Mutations in a nanobody modelled against Spirochaeta thermophila carbonic anhydrase

A glutamate on one helix of the target, carbonic anhydrase from Spirochaeta thermophila, meets four consecutive residues in the CDR2 loop of the starting nanobody. Nothing here rests on binding measurements, as all structures and outcomes are computed predictions.

Target sequence: MSQWICLLTCMDGRIQRPVLEFLLQRHPGAFVDTITEPGMDGLLATHRLEEIPGLLRKLEISLETHGARTIYVAGHTDCAGNPVDEAAHLAHFRRGIHLLTEHFPGIPVSGLWVGPTWEVASVEA

Starting nanobody: QVQLQESGGGLVQAGGSLRLSCAASGSDFSKAIITWYRQAPGKQREWVATMFAKGTKYYASSVEGRFTLSRDNAKNTVYLQMNSLKPEDTAVYYCNLYVGDDQYWGQGTQVTVSS

In silico complex, binder last:
Amino acid sequence: MSQWICLLTCMDGRIQRPVLEFLLQRHPGAFVDTITEPGMDGLLATHRLEEIPGLLRKLEISLETHGARTIYVAGHTDCAGNPVDEAAHLAHFRRGIHLLTEHFPGIPVSGLWVGPTWEVASVEA
Amino acid sequence: QVQLQESGGGLVQAGGSLRLSCAASGSDFSKAIITWYRQAPGKQREWVATMFAKGTKYYASSVEGRFTLSRDNAKNTVYLQMNSLKPEDTAVYYCNLYVGDDQYWGQGTQVTVSS
């Protein structure tokens, strides 16, 4: 029995391995659907889901076809697509998590922050 | 070319019911993501409900338990059954069809719930 995880993350190559390793350590044997946009955390904070091109189709594949039961949103320091400080990234996580939780009741949504040390930390509400 | 036609709106007394329809032509409806939105005067457009192609449905908390999505692929039509209507449900209701990477919007249908 395979666990699927939906990951909404930045396309930045520097965070792909750290975020994946973090998730696999927490969810051994999981399959991680990786959905990227430049500055995904910022996009989710400032857009409706239908305004982010292609996102609903990718979420449909992950949540319905693959049966993922959890969503992670990842953001990071030095992000070209969301060039704001850490405090603003935190505010963006709260807004994006709220948006996703409202659209997908019953699916847990969590934030992951990759700071200047390039270590992954959970984003607390 | 995808065309959407919404219908079924109207005036109804609180506690009543309406069924909205969104009929589509010119697309592979069976693979479409269907979303309903509504917009009351002076307010931002509000998400109401979404149905994925295989039938998974999500509802806004304000309508959960009162509104029901269904799909008739033979007629290329989606329905929004709205029960136990409240004055707060008064809005223009819009159907959105997401096919592949493209979105299509209907013109909207007015729902007015009187007390």

Numbering is sequential along each chain and follows no antibody scheme. The glutamate is target Glu64, which hydrogen-bonds to the backbone of binder Lys54, Gly55 and Thr56 and to the Thr56 side chain, while neighbouring binder Ala53 bonds to target Glu60. Nearby are a hydrophobic patch at target Phe104, Pro105 and Ile107, and a stretch from target Glu50 to Leu56 that faces the binder's CDR3 and framework. All mutations are in the binder. Each design is built on and compared with the running best, initially the starting nanobody.

(1) K57T/Y58F alters CDR2, where Lys57 has no stable target contact and Tyr58 lies against target Phe104, Pro105 and Ile107. The modelled interface improves, and this design becomes the running best. Phe58 covers the same three residues, and Thr57 stays out of contact. A ring without a hydroxyl may better suit this nonpolar patch, although either mutation could be responsible.

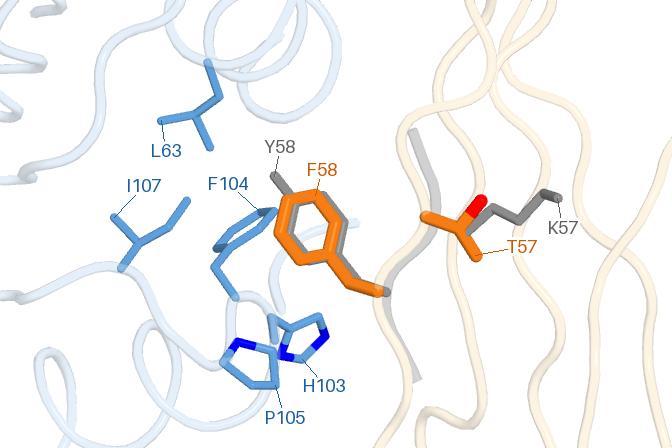
K57T/Y58F with target Phe104, Pro105 and Ile107; in the close-ups, old side chains are gray, new ones orange and target residues blue. Throughout, dashed lines are the polar contacts of just the one model drawn; some don't hold up in repeat predictions, and the text doesn't count them.

(2) A53T/T57P/D101N/Q103A spans CDR2 and CDR3. Ala53 bonds through its backbone to target Glu60, Gln103 bonds to the backbone of target Glu50, and Thr57 and Asp101 make no lasting contact. The modelled interaction gets weaker, so the design is dropped. Thr53 adds a side-chain hydrogen bond to Glu60 and Asn101 grazes target Pro53 and Gly54, but Ala103 only packs against Glu50. Binder Arg45 loses its links to target Arg48 and Glu50, and binder Phe52 loses target Leu63. These losses may outweigh the added bond.

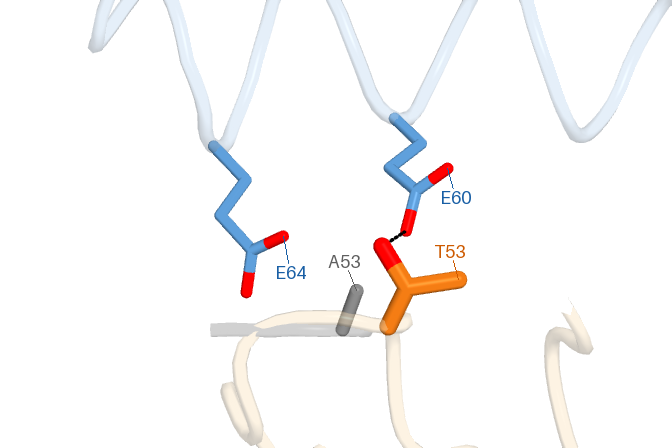
A53T beside target Glu60 and Glu64.

(3) T35F/F52I/A53F replaces Thr35 in CDR1, which brushes target Leu56, along with Ala53 by target Glu60 and Phe52, whose ring sits among target Glu60, Leu63, Glu64 and Phe104. The modelled interface deteriorates sharply. No reliable binding arrangement is predicted, so new contacts cannot be assigned. Removing the central ring while adding two bulky ones elsewhere may spoil the fit.

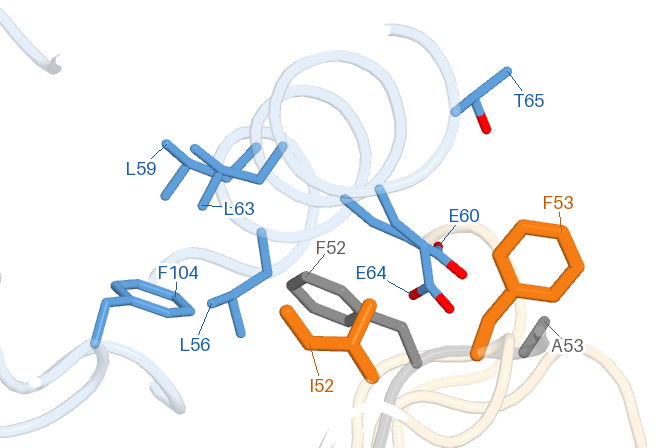
F52I/A53F with target Glu60, Leu63, Glu64 and Phe104.

(4) A53T/Q103A repeats half of design 2, changing the alanine bonded to target Glu60 and the glutamine bonded to target Glu50. The modelled interaction is essentially unchanged, and the running best stays. Thr53 again gains its hydrogen bond, Ala103 packs against Glu50, and binder Tyr37 reaches target Arg48, while binder Arg45 loses both links. Gains and losses seem to cancel, which points to T57P, D101N or both as the cost in design 2.

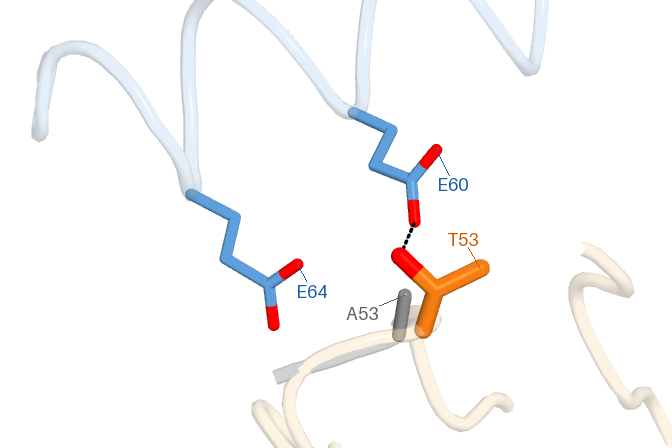
A53T with the target glutamates Glu60 and Glu64.

(5) F52P/A53R changes the ring that touches target Leu63 and Phe104 and the adjacent alanine bonded to target Glu60. The result is a much weaker modelled interaction, with no dependable placement of the nanobody. Arginine might in principle pair with a glutamate here, but proline covers less surface than phenylalanine and could distort the CDR2 backbone.

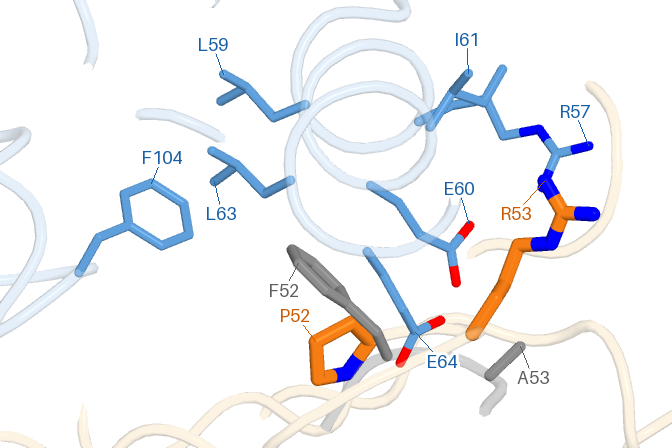
F52P/A53R superimposed near target Glu60, Leu63, Glu64 and Phe104.

(6) In I33F/K54R/Y59E, the original Ile33 of CDR1 rests on target Leu56 and Glu60, Lys54 packs against and bonds to target Glu64, and Tyr59 skims target Glu102 and Pro105. The modelled interface deteriorates. Phe33 keeps both contacts and adds target Arg57, Arg54 behaves like the lysine, and Glu59 skims only Pro105. The contacts do not explain the decline.

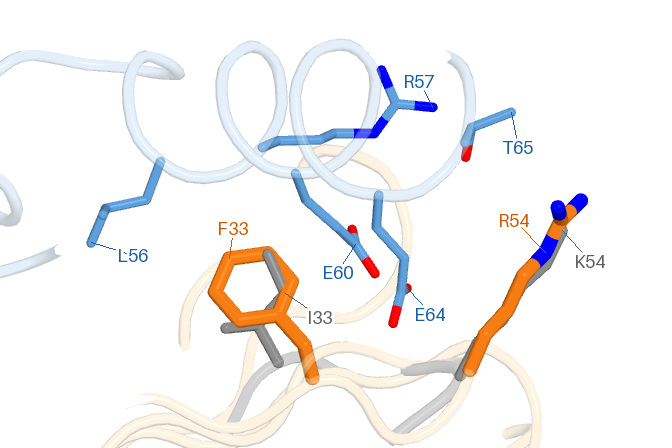
I33F/K54R with target Leu56, Arg57, Glu60 and Glu64.

(7) I33H/F52K/K54H replaces three residues that together cover target Leu56, Glu60, Leu63, Glu64 and Phe104. The modelled interaction gets far weaker. The nanobody shifts to another surface, where His33 hydrogen-bonds to target Glu119, Lys52 forms a salt bridge with it and contacts target Trp118, and His54 has no stable partner. Losing two hydrophobic side chains probably undermines the original fit, and the new polar contacts do not compensate.

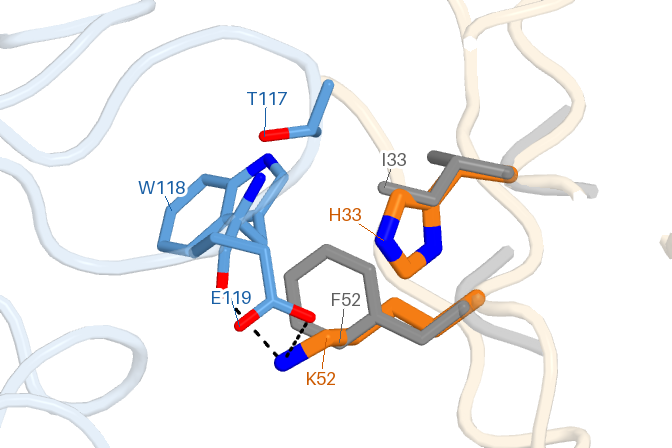
F52K/I33H with target Thr117, Trp118 and Glu119.

(8) I33Q/Y98G changes two neighbours of target Leu56. Ile33 also touches target Glu60, while Tyr98 in CDR3 lies against target Arg57 and bonds to the backbone of target Gly54. A weaker modelled interaction follows. Gln33 stays on Leu56 and hydrogen-bonds to its backbone but loses Glu60, and Gly98 makes no sustained contact. Reduced nonpolar cover over Leu56 is a likely cause.

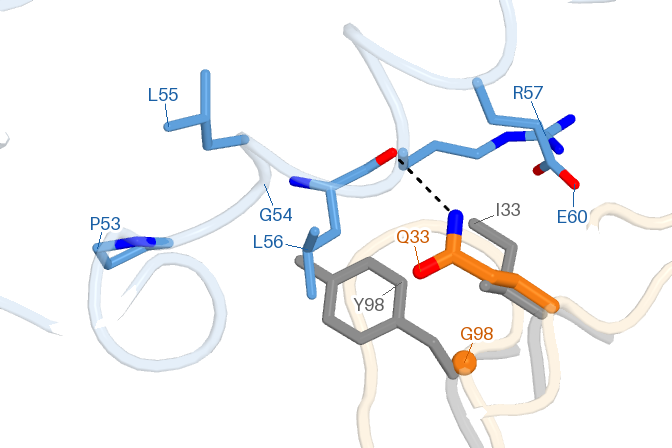
I33Q/Y98G with target Gly54, Leu56, Arg57 and Glu60.

(9) T56V/Y98K alters Thr56, whose hydroxyl and backbone both bond to target Glu64, and Tyr98, which contacts target Gly54, Leu56 and Arg57. The modelled interface deteriorates severely, and the prediction settles on no trustworthy complex. Valine resembles threonine in shape but lacks the hydroxyl, and lysine would bring a positive charge near Leu56 and Arg57. Either could contribute.

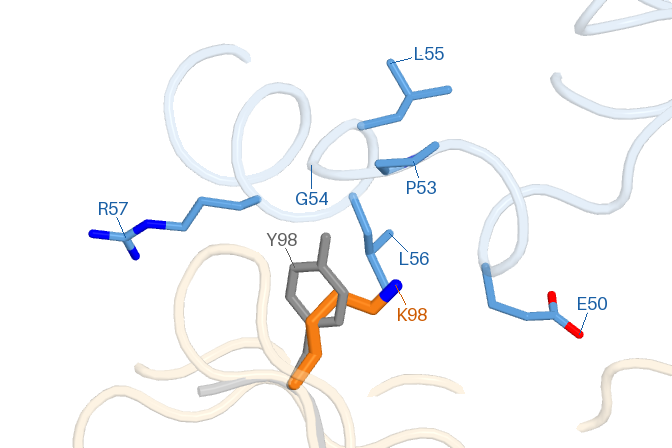
Y98K superimposed beside target Gly54, Leu56 and Arg57.

(10) F52Y/T56S/Y98H makes three fairly conservative changes, to the ring on target Leu63 and Phe104, the threonine on target Glu64 and the tyrosine on target Leu56. The modelled interaction becomes much weaker, and the nanobody's position is too uncertain to give contacts. Each replacement is more polar than the original, which may be costly where side chains pack closely.

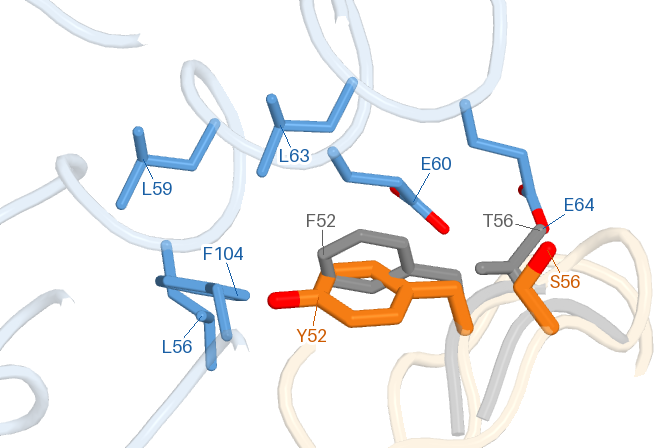
F52Y/T56S superimposed near target Glu60, Leu63, Glu64 and Phe104.

(11) I33P/F52E/Y98F changes Ile33 and Tyr98, both on target Leu56, and Phe52, which lies by target Glu60 and Glu64. There is a large deterioration in the modelled interface. The nanobody docks elsewhere, with Glu52 bonded to target Gln3 and His27, Phe98 against target Gln25 and Arg26, and Pro33 out of contact. At the original site, Glu52 would probably be repelled by the two glutamates as well as lacking the ring.

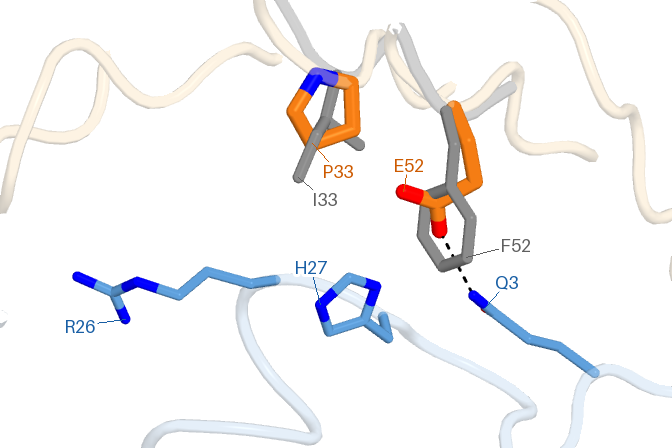
F52E/I33P with target Gln3, Arg26 and His27.

(12) A53T/D102K/Q103A combines the mutations of design 4, next to target Glu60 and Glu50, with a charge reversal at CDR3 Asp102, which has no stable target contact. The modelled interaction gets stronger, and all three are carried forward. Thr53 and Ala103 behave as before, and binder Arg45 again loses its links. Binder Tyr37 gains target Arg48, and binder Trp47 gains target Pro105. The comparison with design 4 credits D102K in this background, although Lys102 makes no firm contact either. Removing a negative charge near a glutamate-rich surface may help at a distance.

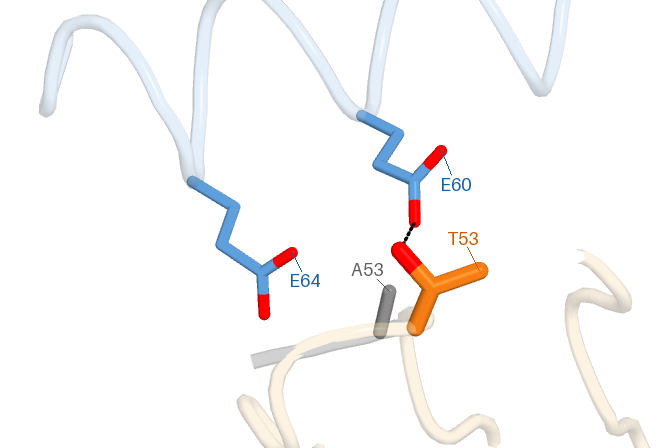
A53T next to target Glu60 and Glu64.

(13) Y59D/N96L/Y98V/D101S mainly reshapes CDR3. Tyr98 at this stage packs against target Glu50 and Leu56 and bonds to target Gly54. The others make only glancing contacts: Tyr59 with target Pro105, Asn96 with Glu50, and Asp101 with Gly54 and target Arg57. The modelled interface improves, making this the running best. Leu96 packs against Glu50 and Val98 against target Pro53 and Leu56, while Asp59 and Ser101 remain peripheral. Binder Arg45 recovers both links, and binder Thr53 gains a backbone bond to target Glu64, although binder Tyr37 leaves target Arg48 and binder Ala103 leaves Glu50. Aliphatic side chains may fit this stretch well enough to make the tyrosine's hydrogen bond dispensable, but no single mutation can be credited.

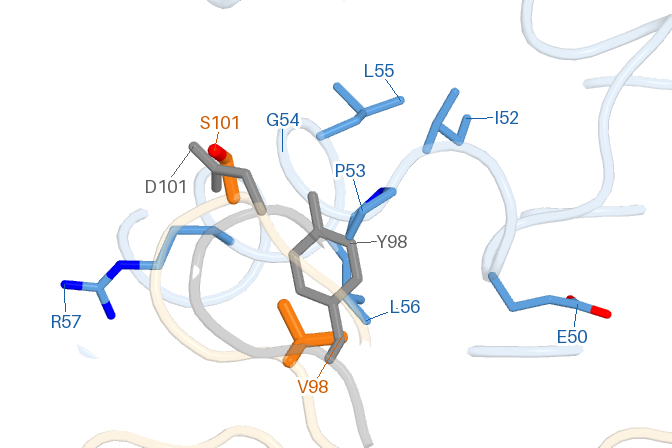
Y98V/D101S with target Glu50, Pro53, Gly54 and Leu56.

(14) G100D/K102T changes two CDR3 residues that lightly touch target Pro53, with Gly100 also near target Arg57. The modelled interface holds about level, and the mutations are not kept. Asp100 has no stable contact, and Thr102 still grazes Pro53. This edge appears tolerant, and a positive charge at binder position 102 does not seem essential.

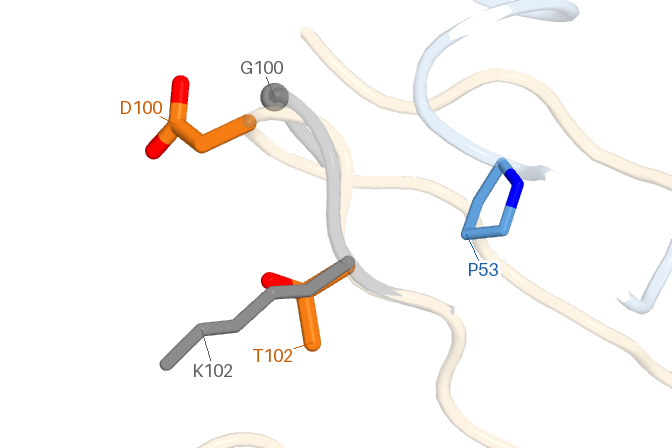
G100D/K102T beside target Pro53.

(15) G55Y/K102E replaces Gly55, whose backbone bonds to target Glu64, and Lys102, at the margin of target Pro53. The modelled interaction weakens greatly. Tyr55 keeps the backbone bond, and Glu102 is out of contact. Binder Arg45 loses its salt bridge with target Glu50, and binder Val98 and Ala103 come off Pro53. An acid at position 102 may again be unfavourable, or the CDR2 turn may need glycine's flexibility; the two effects are not separated.

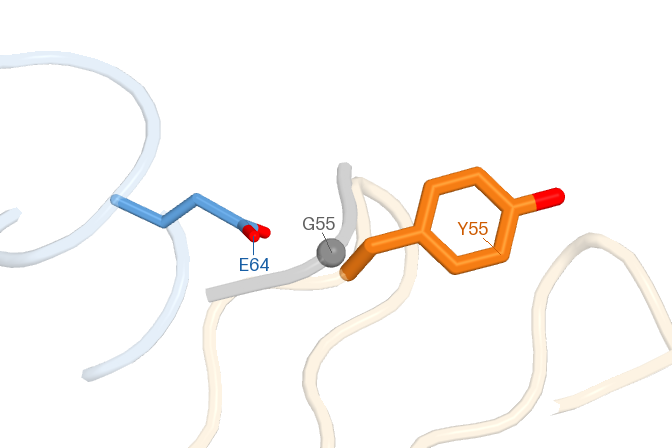
G55Y next to target Glu64.

(16) T35S/F52G/T53Y alters Thr35 near target Leu56, Phe52 on target Leu63 and Phe104, and Thr53, now bonded to both target Glu60 and Glu64. The modelled interface deteriorates heavily. Ser35 has no stable contact, and Gly52 only brushes the glutamates. Tyr53 bonds to target Arg57 and retains a backbone bond to Glu64 but loses Glu60. Binder Ile33 gains Arg57 and binder Trp47 bonds to target His103, yet neither apparently makes up for the missing ring and glutamate bonds.

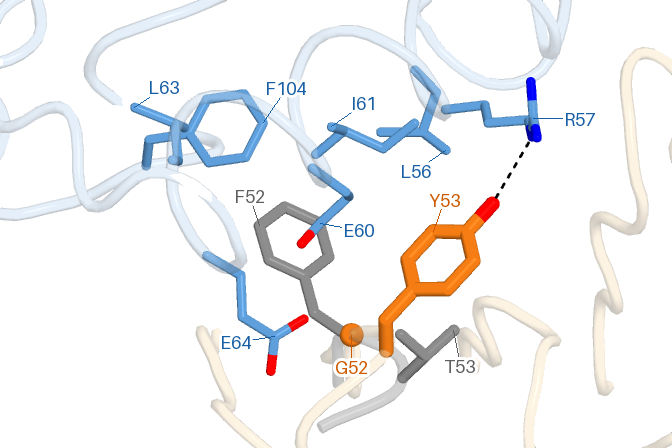
F52G/T53Y with target Arg57, Glu60, Leu63, Glu64 and Phe104.

(17) F52G/F58L changes both rings that contact target Phe104, with Phe52 also covering target Leu63 and Phe58 covering target Pro105 and Ile107. The modelled interaction is far weaker, and no credible docked structure emerges. Much of the hydrophobic cover over this patch is presumably lost, though the leucine's share in the result is unknown.

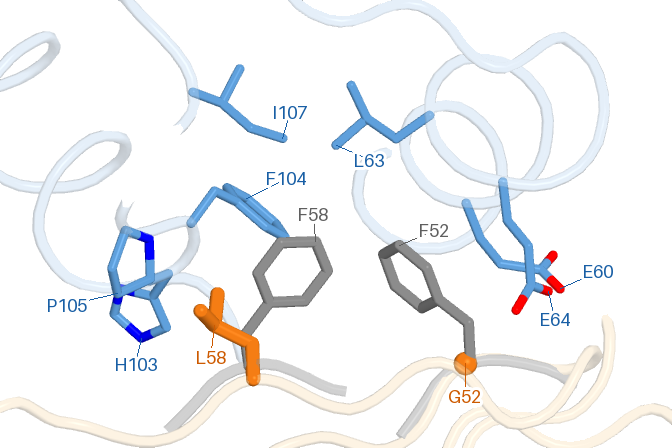
F52G/F58L superimposed near target Leu63, Phe104, Pro105 and Ile107.

The best overall is design 13, which carries A53T/K57T/Y58F/Y59D/N96L/Y98V/D101S/D102K/Q103A. Its interface is predicted with confidence, and its modelled interaction is far stronger than that of the starting nanobody.

Final nanobody: QVQLQESGGGLVQAGGSLRLSCAASGSDFSKAIITWYRQAPGKQREWVATMFTKGTTFDASSVEGRFTLSRDNAKNTVYLQMNSLKPEDTAVYYCLLVVGSKAYWGQGTQVTVSS

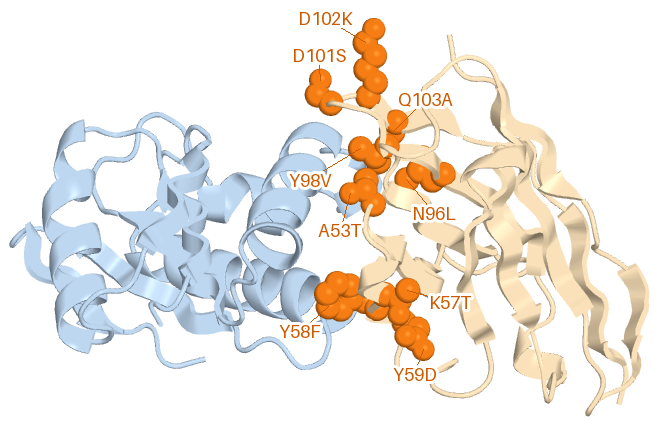
The whole final complex, with the target pale blue, the binder pale orange and side chains that differ from the start as orange spheres.

Against this target, the predictions favor phenylalanines at binder positions 52 and 58, covering target Leu63, Phe104, Pro105 and Ile107. Every design that replaces Phe52 fares far worse, although each carries other mutations too. Between the rings, the favored CDR2 loop offers backbone hydrogen bonds and the hydroxyls of Thr53 and Thr56 to target Glu60 and Glu64, and keeps Gly55. Aliphatic side chains suit the adjoining surface, with binder Ile33 and Val98 on target Leu56 and binder Leu96 against target Glu50. The binder's framework completes the interface: Tyr37, Arg45 and Trp105 meet Glu50, and Trp47 lies on target Glu102 and His103.

With the caveat that most mutations occur in groups, the predictions argue against losing the ring at binder position 52 or making it more polar, bulky residues at 53 or 55, glycine or polar replacements at 33 and 98, and an acid at 102. Added hydrogen bonds or salt bridges do not rescue designs that give up the hydrophobic packing.